Side-chain swaps in a minibinder for the Thoeris protein ThsB

The target was the Thoeris protein ThsB, a TIR-like domain-containing protein from Bacteroidota.

Target sequence: MPRYSFFSFSYEDVKNFRVNVVRNSWLHHNDDQTFYDASIWEDERTNSPAKLKRLIEYGLQGTSVTAVLIGADTAHRRWVKYEIIKSFEQGKGILGVHINRIRDKNRCIAVKGLNPLDRLAFEISNDGRKINFYELIKGEWYVYGDLPEINNKKSNTLYFESGWFSNDFGKFYRFSEYFESYCWTNDDGYKNYCLWVEEAAEQAGR

Starting binder sequence: MAKLSFEVRDKNGKFLYDVVLEYPKSKVEKGKVLVLKKDGIEYYLHFYPGILIVEFIDRNGEANLYEFEIEE

The predicted pose of the binder on its target:
Amino acid sequence: MPRYSFFSFSYEDVKNFRVNVVRNSWLHHNDDQTFYDASIWEDERTNSPAKLKRLIEYGLQGTSVTAVLIGADTAHRRWVKYEIIKSFEQGKGILGVHINRIRDKNRCIAVKGLNPLDRLAFEISNDGRKINFYELIKGEWYVYGDLPEINNKKSNTLYFESGWFSNDFGKFYRFSEYFESYCWTNDDGYKNYCLWVEEAAEQAGR
Amino acid sequence: MAKLSFEVRDKNGKFLYDVVLEYPKSKVEKGKVLVLKKDGIEYYLHFYPGILIVEFIDRNGEANLYEFEIEE
């Protein structure tokens, strides 16, 4: 059984064909006409934040890994950030995949976009009971408003065990300090993506 | 089999072509995307409680997103 991943991305990268290269690579390797991916609501429809969060939760069901497909504007997308943070709370593996070097519909590569994993962070409380989330906006860190705090528990992607890891309490970490990112083109994503997914799952205890 | 019919229109509302998609109900799973290929176009069907979103690149190379009500 293949390990399904949830593809998180900006709808702009659907419009430029890059997301479909990754989707089709997955379908080719797994002899399956199905996959899980991001809510496509962000660019087309305005819905209440509560409704969008519920739809994202449904889109996340059935997977143990979230792969963020990183194009030019991905790091700025509110719901990509929510998908990453919610994946952490749900104990999923997390990885980034830069897709800018996949040629678009005009056969062009793009400049490398900001990595959302560099722009999201967590901090373990001093008593080790909570994990607080932050986002980087215009050079400053702010409390992540859409899910500012969760319990530090084994069901999270990372668990900071008391005693053995007390040195991590009170410390601030960017997501990119723990979660790997790759370039689809330079790191041969066509061949290696499924391995990256398994490594991310192993990190999360899956 | 479930059947879905709709008209594809450009950004100005001009009719382009009709689409009829059929999919096995056994492949419907909330939160999962089903891919159907018809007439050279890949249609991505996103199933949610009460909502089906069909996304695809049309014959003019433009991204489309159509929403349909379905049983929860």
């Amino acid at each position: 059984m293949p390990r399904y991943s949830f593809f998180s991305f900006s709808y702009e990268d659907v419009k430029n064909f890059r997301v479909n290269v990754v989707r089709n690579s997955w379908l080719h390797h797994n002899d399956d006409q199905t996959f899980y991916d991001a809510s496509i609501w962000e660019d087309e429809r305005t819905n209440s934040p509560a409704k969008l969060k519920r739809l994202i939760e449904y889109g996340l069901q059935g997977t143990s890994v979230t792969a963020v497909l990183i194009g030019a504007d991905t790091a700025h997308r509110r719901w990509v950030k929510y998908e990453i943070i919610k994946s952490f709370e749900q104990g999923k593996g997390i990885l980034g995949v830069h897709i800018n070097r996949i040629r678009d519909k005009n056969r062009c590569i793009a400049v490398k976009g900001l990595n959302p994993l560099d722009r999201l962070a967590f901090e373990i409380s001093n008593d080790g009971r909570k994990i607080n989330f932050y986002e980087l906006i215009k050079g400053e860190w702010y409390v992540y408003g859409d899910l500012p705090e969760i319990n530090n528990k084994k069901s999270n992607t990372l668990y900071f065990e008391s005693g053995w890891f007390s040195n991590d309490f009170g410390k601030f970490y960017r997501f990119s300090e723990y979660f790997e990112s790759y370039c689809w083109t330079n790191d041969d994503g066509y061949k290696n993506y499924c391995l990256w997914v398994e490594e991310a799952a192993e990190q999360a205890g899956r | 089999m479930a059947k879905l019919s709709f008209e594809v229109r450009d950004k100005n509302g001009k009719f382009l072509y009709d689409v009829v998609l059929e999919y096995p109900k056994s492949k419907v799973e909330k939160g999962k995307v089903l891919v159907l290929k018809k007439d050279g176009i890949e249609y991505y069907l996103h199933f949610y409680p009460g909502i089906l979103i069909v996304e695809f690149i049309d014959r003019n190379g433009e991204a489309n997103l159509y929403e349909f009500e379905i049983e929860e």

Every structure and binding effect described here was predicted by computation rather than measured.

The first mutant had glutamine in place of binder Glu29 and tyrosine in place of Glu55. It ranked far worse than the starting design. Glu29, in a loop, had hydrogen-bonded to target Tyr36, and Glu55, on strand 5, had formed a salt bridge with target Arg23. The mutant could not be placed reliably on the target. Losing the charge pair was a plausible cause, though neither swap was tested alone.

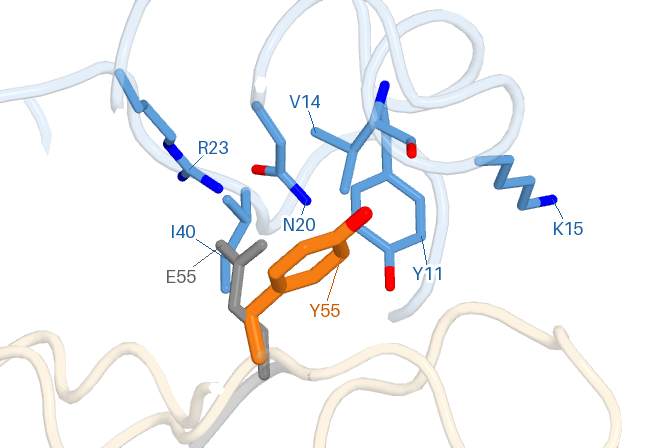
Tyrosine (orange) in place of Glu55 (gray), overlaid on the earlier pose, with target residues including Arg23 and Ile40 in blue. The close-ups each come from a single predicted structure, whose polar contacts are dashed; a bond that most other predictions lack is treated as absent in the text.

With phenylalanine in place of Leu34 and aspartate in place of Asn64, predicted binding was essentially unchanged. The new ring on strand 3 rested against target Gln33, which leucine had only grazed, while position 64 stayed at the fringe of target Tyr11. Neither swap was kept.

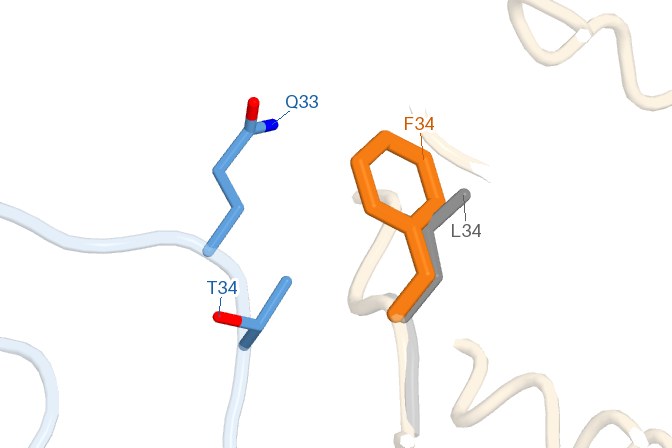
Phenylalanine in place of Leu34, with target Gln33 and Thr34.

Valine in place of Ile51, with glutamine in place of Glu55, was predicted to diminish binding greatly. No dependable model of the complex emerged. Ile51 had only brushed target Trp41 and Lys51, so suspicion fell on position 55, where glutamine kept the shape of glutamate but lacked the charge to pair with target Arg23.

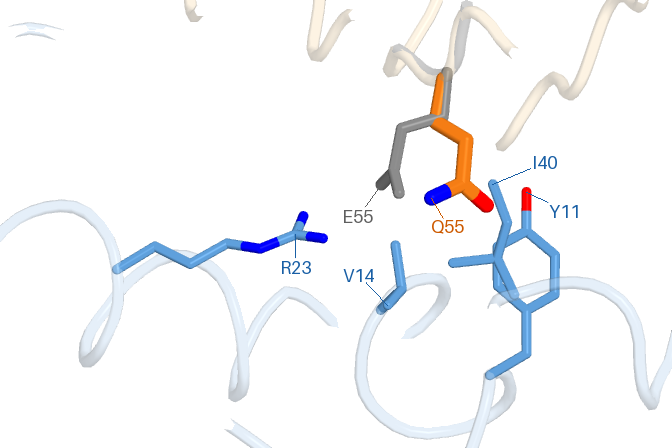
Glutamine in place of Glu55, overlaid on the earlier pose, with target Arg23 and Ile40.

A mutant with phenylalanine in place of Tyr48 and proline in place of Ile51 was inferior by the score. Phe48, on strand 4, still lay against target Trp41 and Leu55, but binder Ile53 lost contact with target Ile40. Proline, which restricts the backbone and lacks an amide hydrogen, may have distorted strand 5.

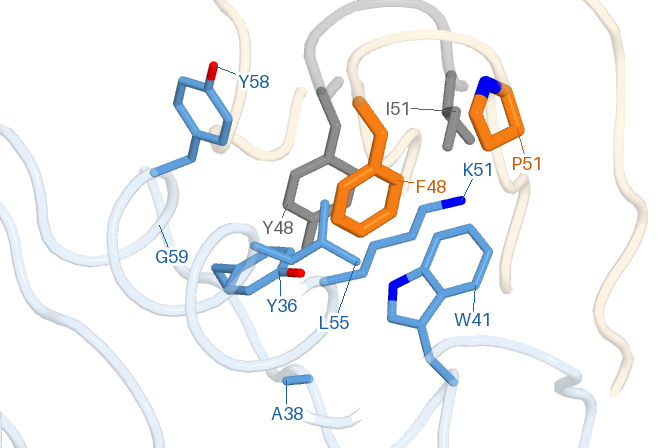
Phenylalanine in place of Tyr48 and proline in place of Ile51, with target Trp41, Leu55 and Tyr58.

Valine in place of Leu34 and leucine in place of Tyr44 sharply reduced predicted binding. Tyr44, on strand 4, had spanned target Asn20, Arg23 and Phe35, whereas Leu34 was peripheral. The mutant's position on the target was uncertain, but a leucine probably could not cover the surface that the ring had.

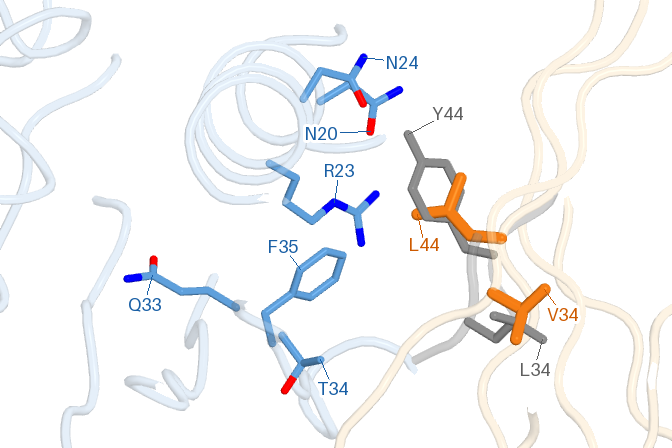
Leucine in place of Tyr44 and valine in place of Leu34, with target Asn20, Arg23 and Phe35.

The next mutant carried phenylalanine in place of Tyr44 and histidine in place of Tyr48, and it ranked worse. It also lacked a reliable bound structure, although both positions remained aromatic. The missing hydroxyl at 44 may have mattered, as may the smaller, more polar ring facing target Trp41 and Leu55.

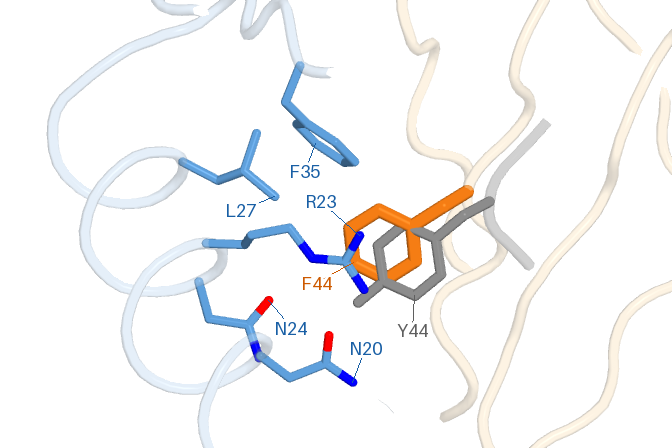
Phenylalanine in place of Tyr44, with target Arg23, Asn24 and Phe35.

Aspartate in place of Glu55 and lysine in place of Leu65 were together predicted to boost binding. The shorter acid preserved the salt bridge with target Arg23. On strand 6, Lys65 retained leucine's packing against target Tyr11 and Ile40 and added a hydrogen bond to the Ile40 backbone, as a long hydrocarbon chain tipped with an amine can. Binder Glu62 gained a salt bridge with target Lys105, while Glu29 lost its bond to target Tyr36. This mutant became the best design so far.

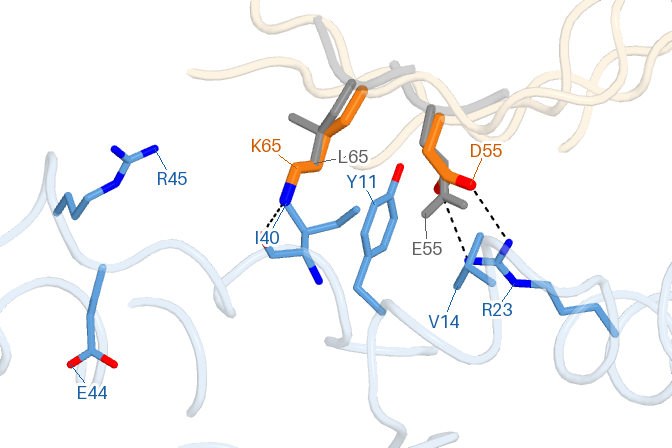
Lysine in place of Leu65 and aspartate in place of Glu55, with target Tyr11, Arg23 and Ile40.

On that background, leucine in place of His46 and alanine in place of Tyr48 reduced predicted binding. Leu46 reached target Trp41 as well as Ile40, but alanine gave up the tyrosine's packing on target Trp41, Leu55 and Tyr58, probably the greater change. Strand 3 also lost hydrogen bonds to target Gln33 and Thr34.

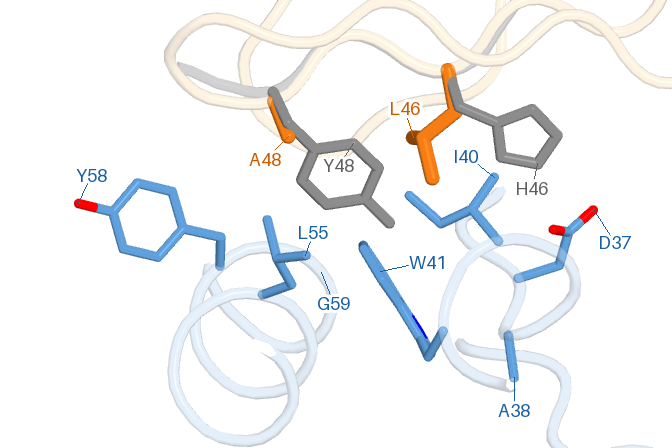
Alanine in place of Tyr48 and leucine in place of His46, with target Ile40, Trp41, Leu55 and Tyr58.

With lysine in place of Val35 and threonine in place of Tyr44, the binder was far inferior by the score. Val35 had paired backbones with target Gln33 and nestled against target Leu27 and Phe35. No trustworthy complex was obtained, but a charge beside those nonpolar residues and the removal of the ring at 44 were both likely liabilities.

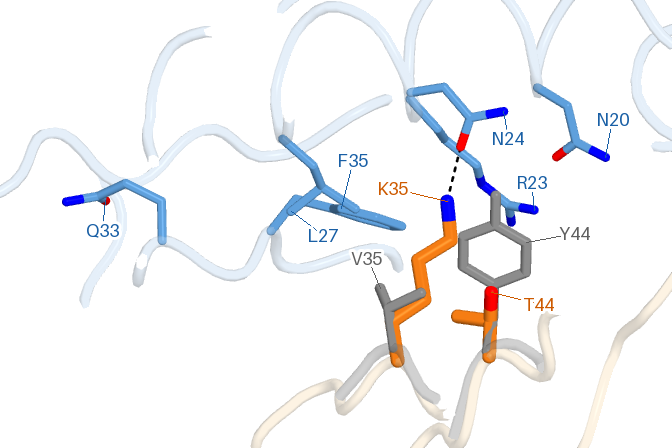
Lysine in place of Val35 and threonine in place of Tyr44, with target Arg23, Leu27 and Phe35.

Predicted binding improved with tyrosine in place of Leu34 and leucine in place of Ile51. Two marginal positions now made contact, Tyr34 with target Thr34 and Leu51 with target Trp41, suggesting a closer fit at the edges of the interface. Binder Glu29 regained its bond to target Tyr36, though Val35 lost some packing on target Gln33. Both swaps were carried forward.

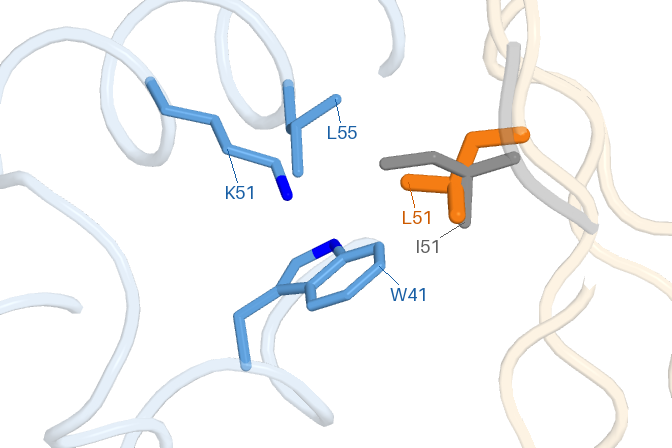
Leucine in place of Ile51, with target Trp41, Lys51 and Leu55.

A mutant with aspartate in place of both Glu29 and Gly31 ranked far worse than the best design so far. Its bound arrangement was left in doubt. Gly31 had sat near target Tyr36, Asp37, Tyr58 and Gly59, where an added acid might be crowded or repelled. The shorter Asp29 might also have fallen short of target Tyr36.

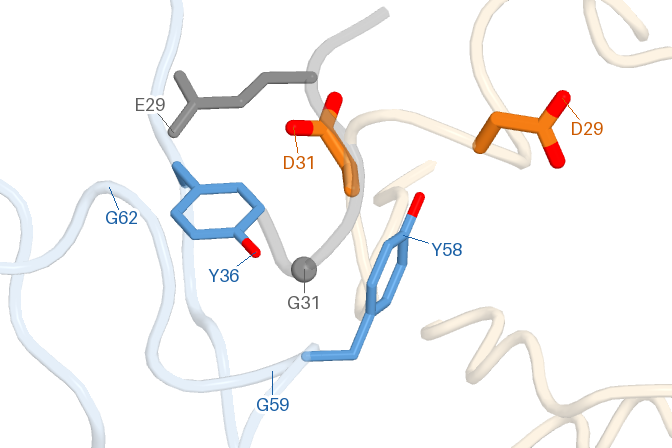
Aspartate in place of Gly31 and Glu29, with target Tyr36, Tyr58 and Gly59.

Tyrosine in place of Lys30, with glutamine in place of Glu42, proved superior by the score. In the loop, Tyr30 lay against target Tyr58 as lysine had, perhaps offering a better-matched aromatic surface. Gln42 kept the hydrogen bond to target Asn24, which evidently needed no charge, and binder Tyr44 gained a bond to the same residue. Both swaps joined the best design so far.

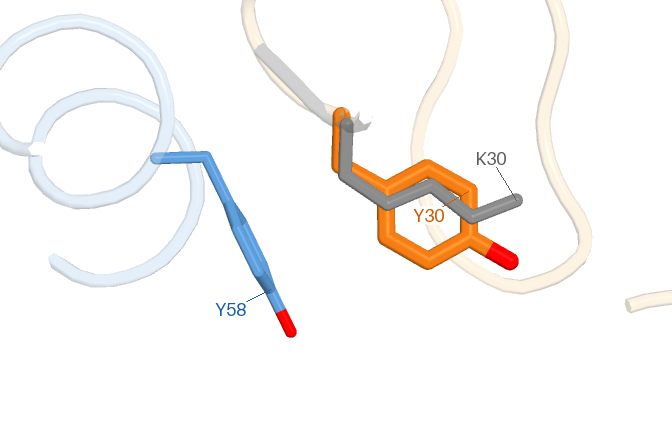
Tyrosine in place of Lys30, with target Tyr58.

Proline in place of Val35 and methionine in place of Asp55 greatly reduced predicted binding. Proline still touched target Leu27 but, having no amide hydrogen, lost the backbone bond to target Gln33. Methionine exchanged the salt bridge with target Arg23 for packing on target Tyr11, Val14 and Ile40. Binder Gln42 also let go of target Asn24. The added nonpolar contact apparently could not offset these losses.

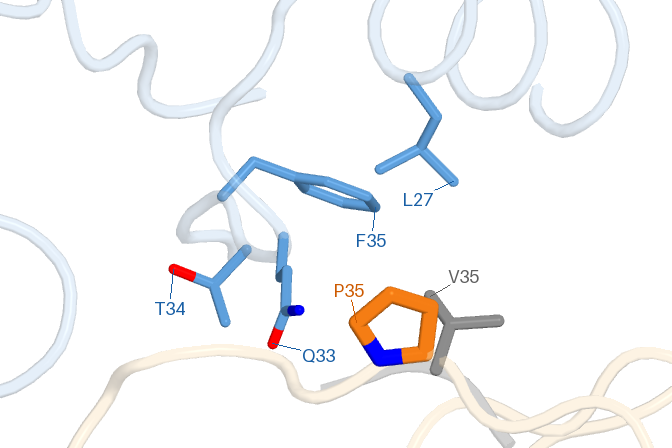
Proline in place of Val35, with target Leu27, Gln33, Thr34 and Phe35.

With proline in place of Lys32 and arginine in place of Lys65, the mutant ranked worse. Lys32 had stretched across target Tyr4, Thr34 and Tyr36, of which proline reached only Tyr36. Lys65 had by now acquired salt bridges with target Asp43 and Glu44. Arginine lost these despite its charge, although it kept the bond to target Ile40. It also leaned on target Trp41, which binder Tyr48 no longer touched. Either swap could have been responsible.

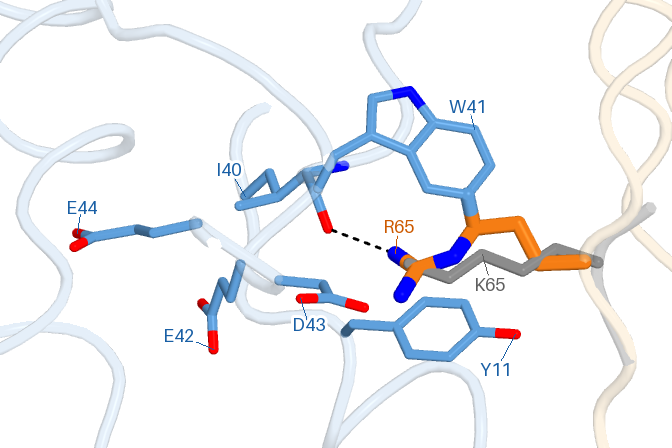
Arginine in place of Lys65, with target Ile40, Trp41, Asp43 and Glu44.

Tyrosine in place of Val33 and histidine in place of Val35 were predicted to diminish binding severely. The valines had made backbone hydrogen bonds to target Phe35 and Gln33, respectively. Both new rings touched target Leu27, but both bonds vanished, along with the contacts of binder Glu29 and Tyr34. The bulkier side chains probably pried strand 3 from the target loop.

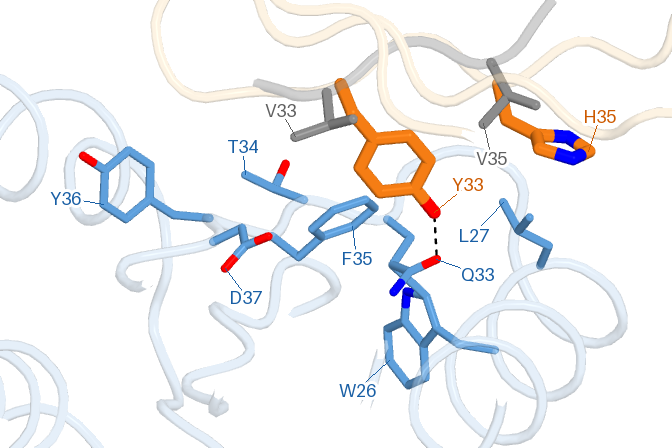
Tyrosine in place of Val33 and histidine in place of Val35, with target Leu27, Gln33 and Phe35.

The best design overall carried Tyr30, Tyr34, Gln42, Leu51, Asp55 and Lys65. It ranked far better than the start, and its interface was predicted with confidence.

Final binder sequence: MAKLSFEVRDKNGKFLYDVVLEYPKSKVEYGKVYVLKKDGIQYYLHFYPGLLIVDFIDRNGEANKYEFEIEE

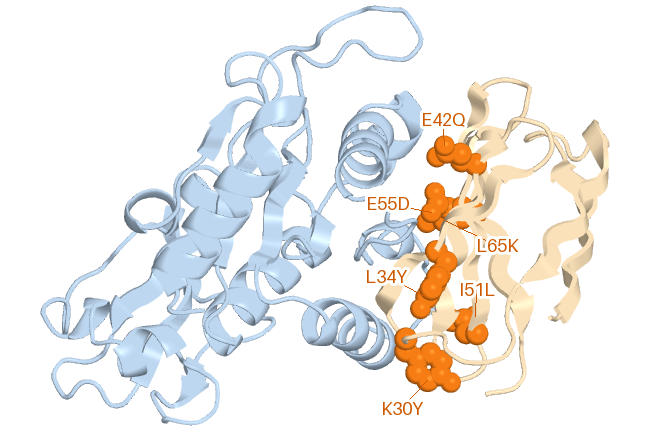
The final complex, with the target pale blue, the binder pale orange and the swapped side chains as orange spheres.

Because the swaps came in pairs, the preferences at single positions remained inferences. The predictions favored compact valines at binder positions 33 and 35, pairing backbones with target Phe35 and Gln33, and an acid at 55 facing target Arg23. They favored tyrosine at 44 over target Asn20, Arg23 and Phe35, tyrosine at 48 against target Trp41, Leu55 and Tyr58, and lysine at 65 reaching target Ile40, Asp43 and Glu44. Tyrosines at 30 and 34, glutamine at 42 and leucine at 51 suited the surrounding surface. The predictions disfavored mutants with proline in the contacting strands, an uncharged residue at 55, smaller side chains at 44 or 48, bulk or charge replacing the two valines, or aspartates at 29 and 31.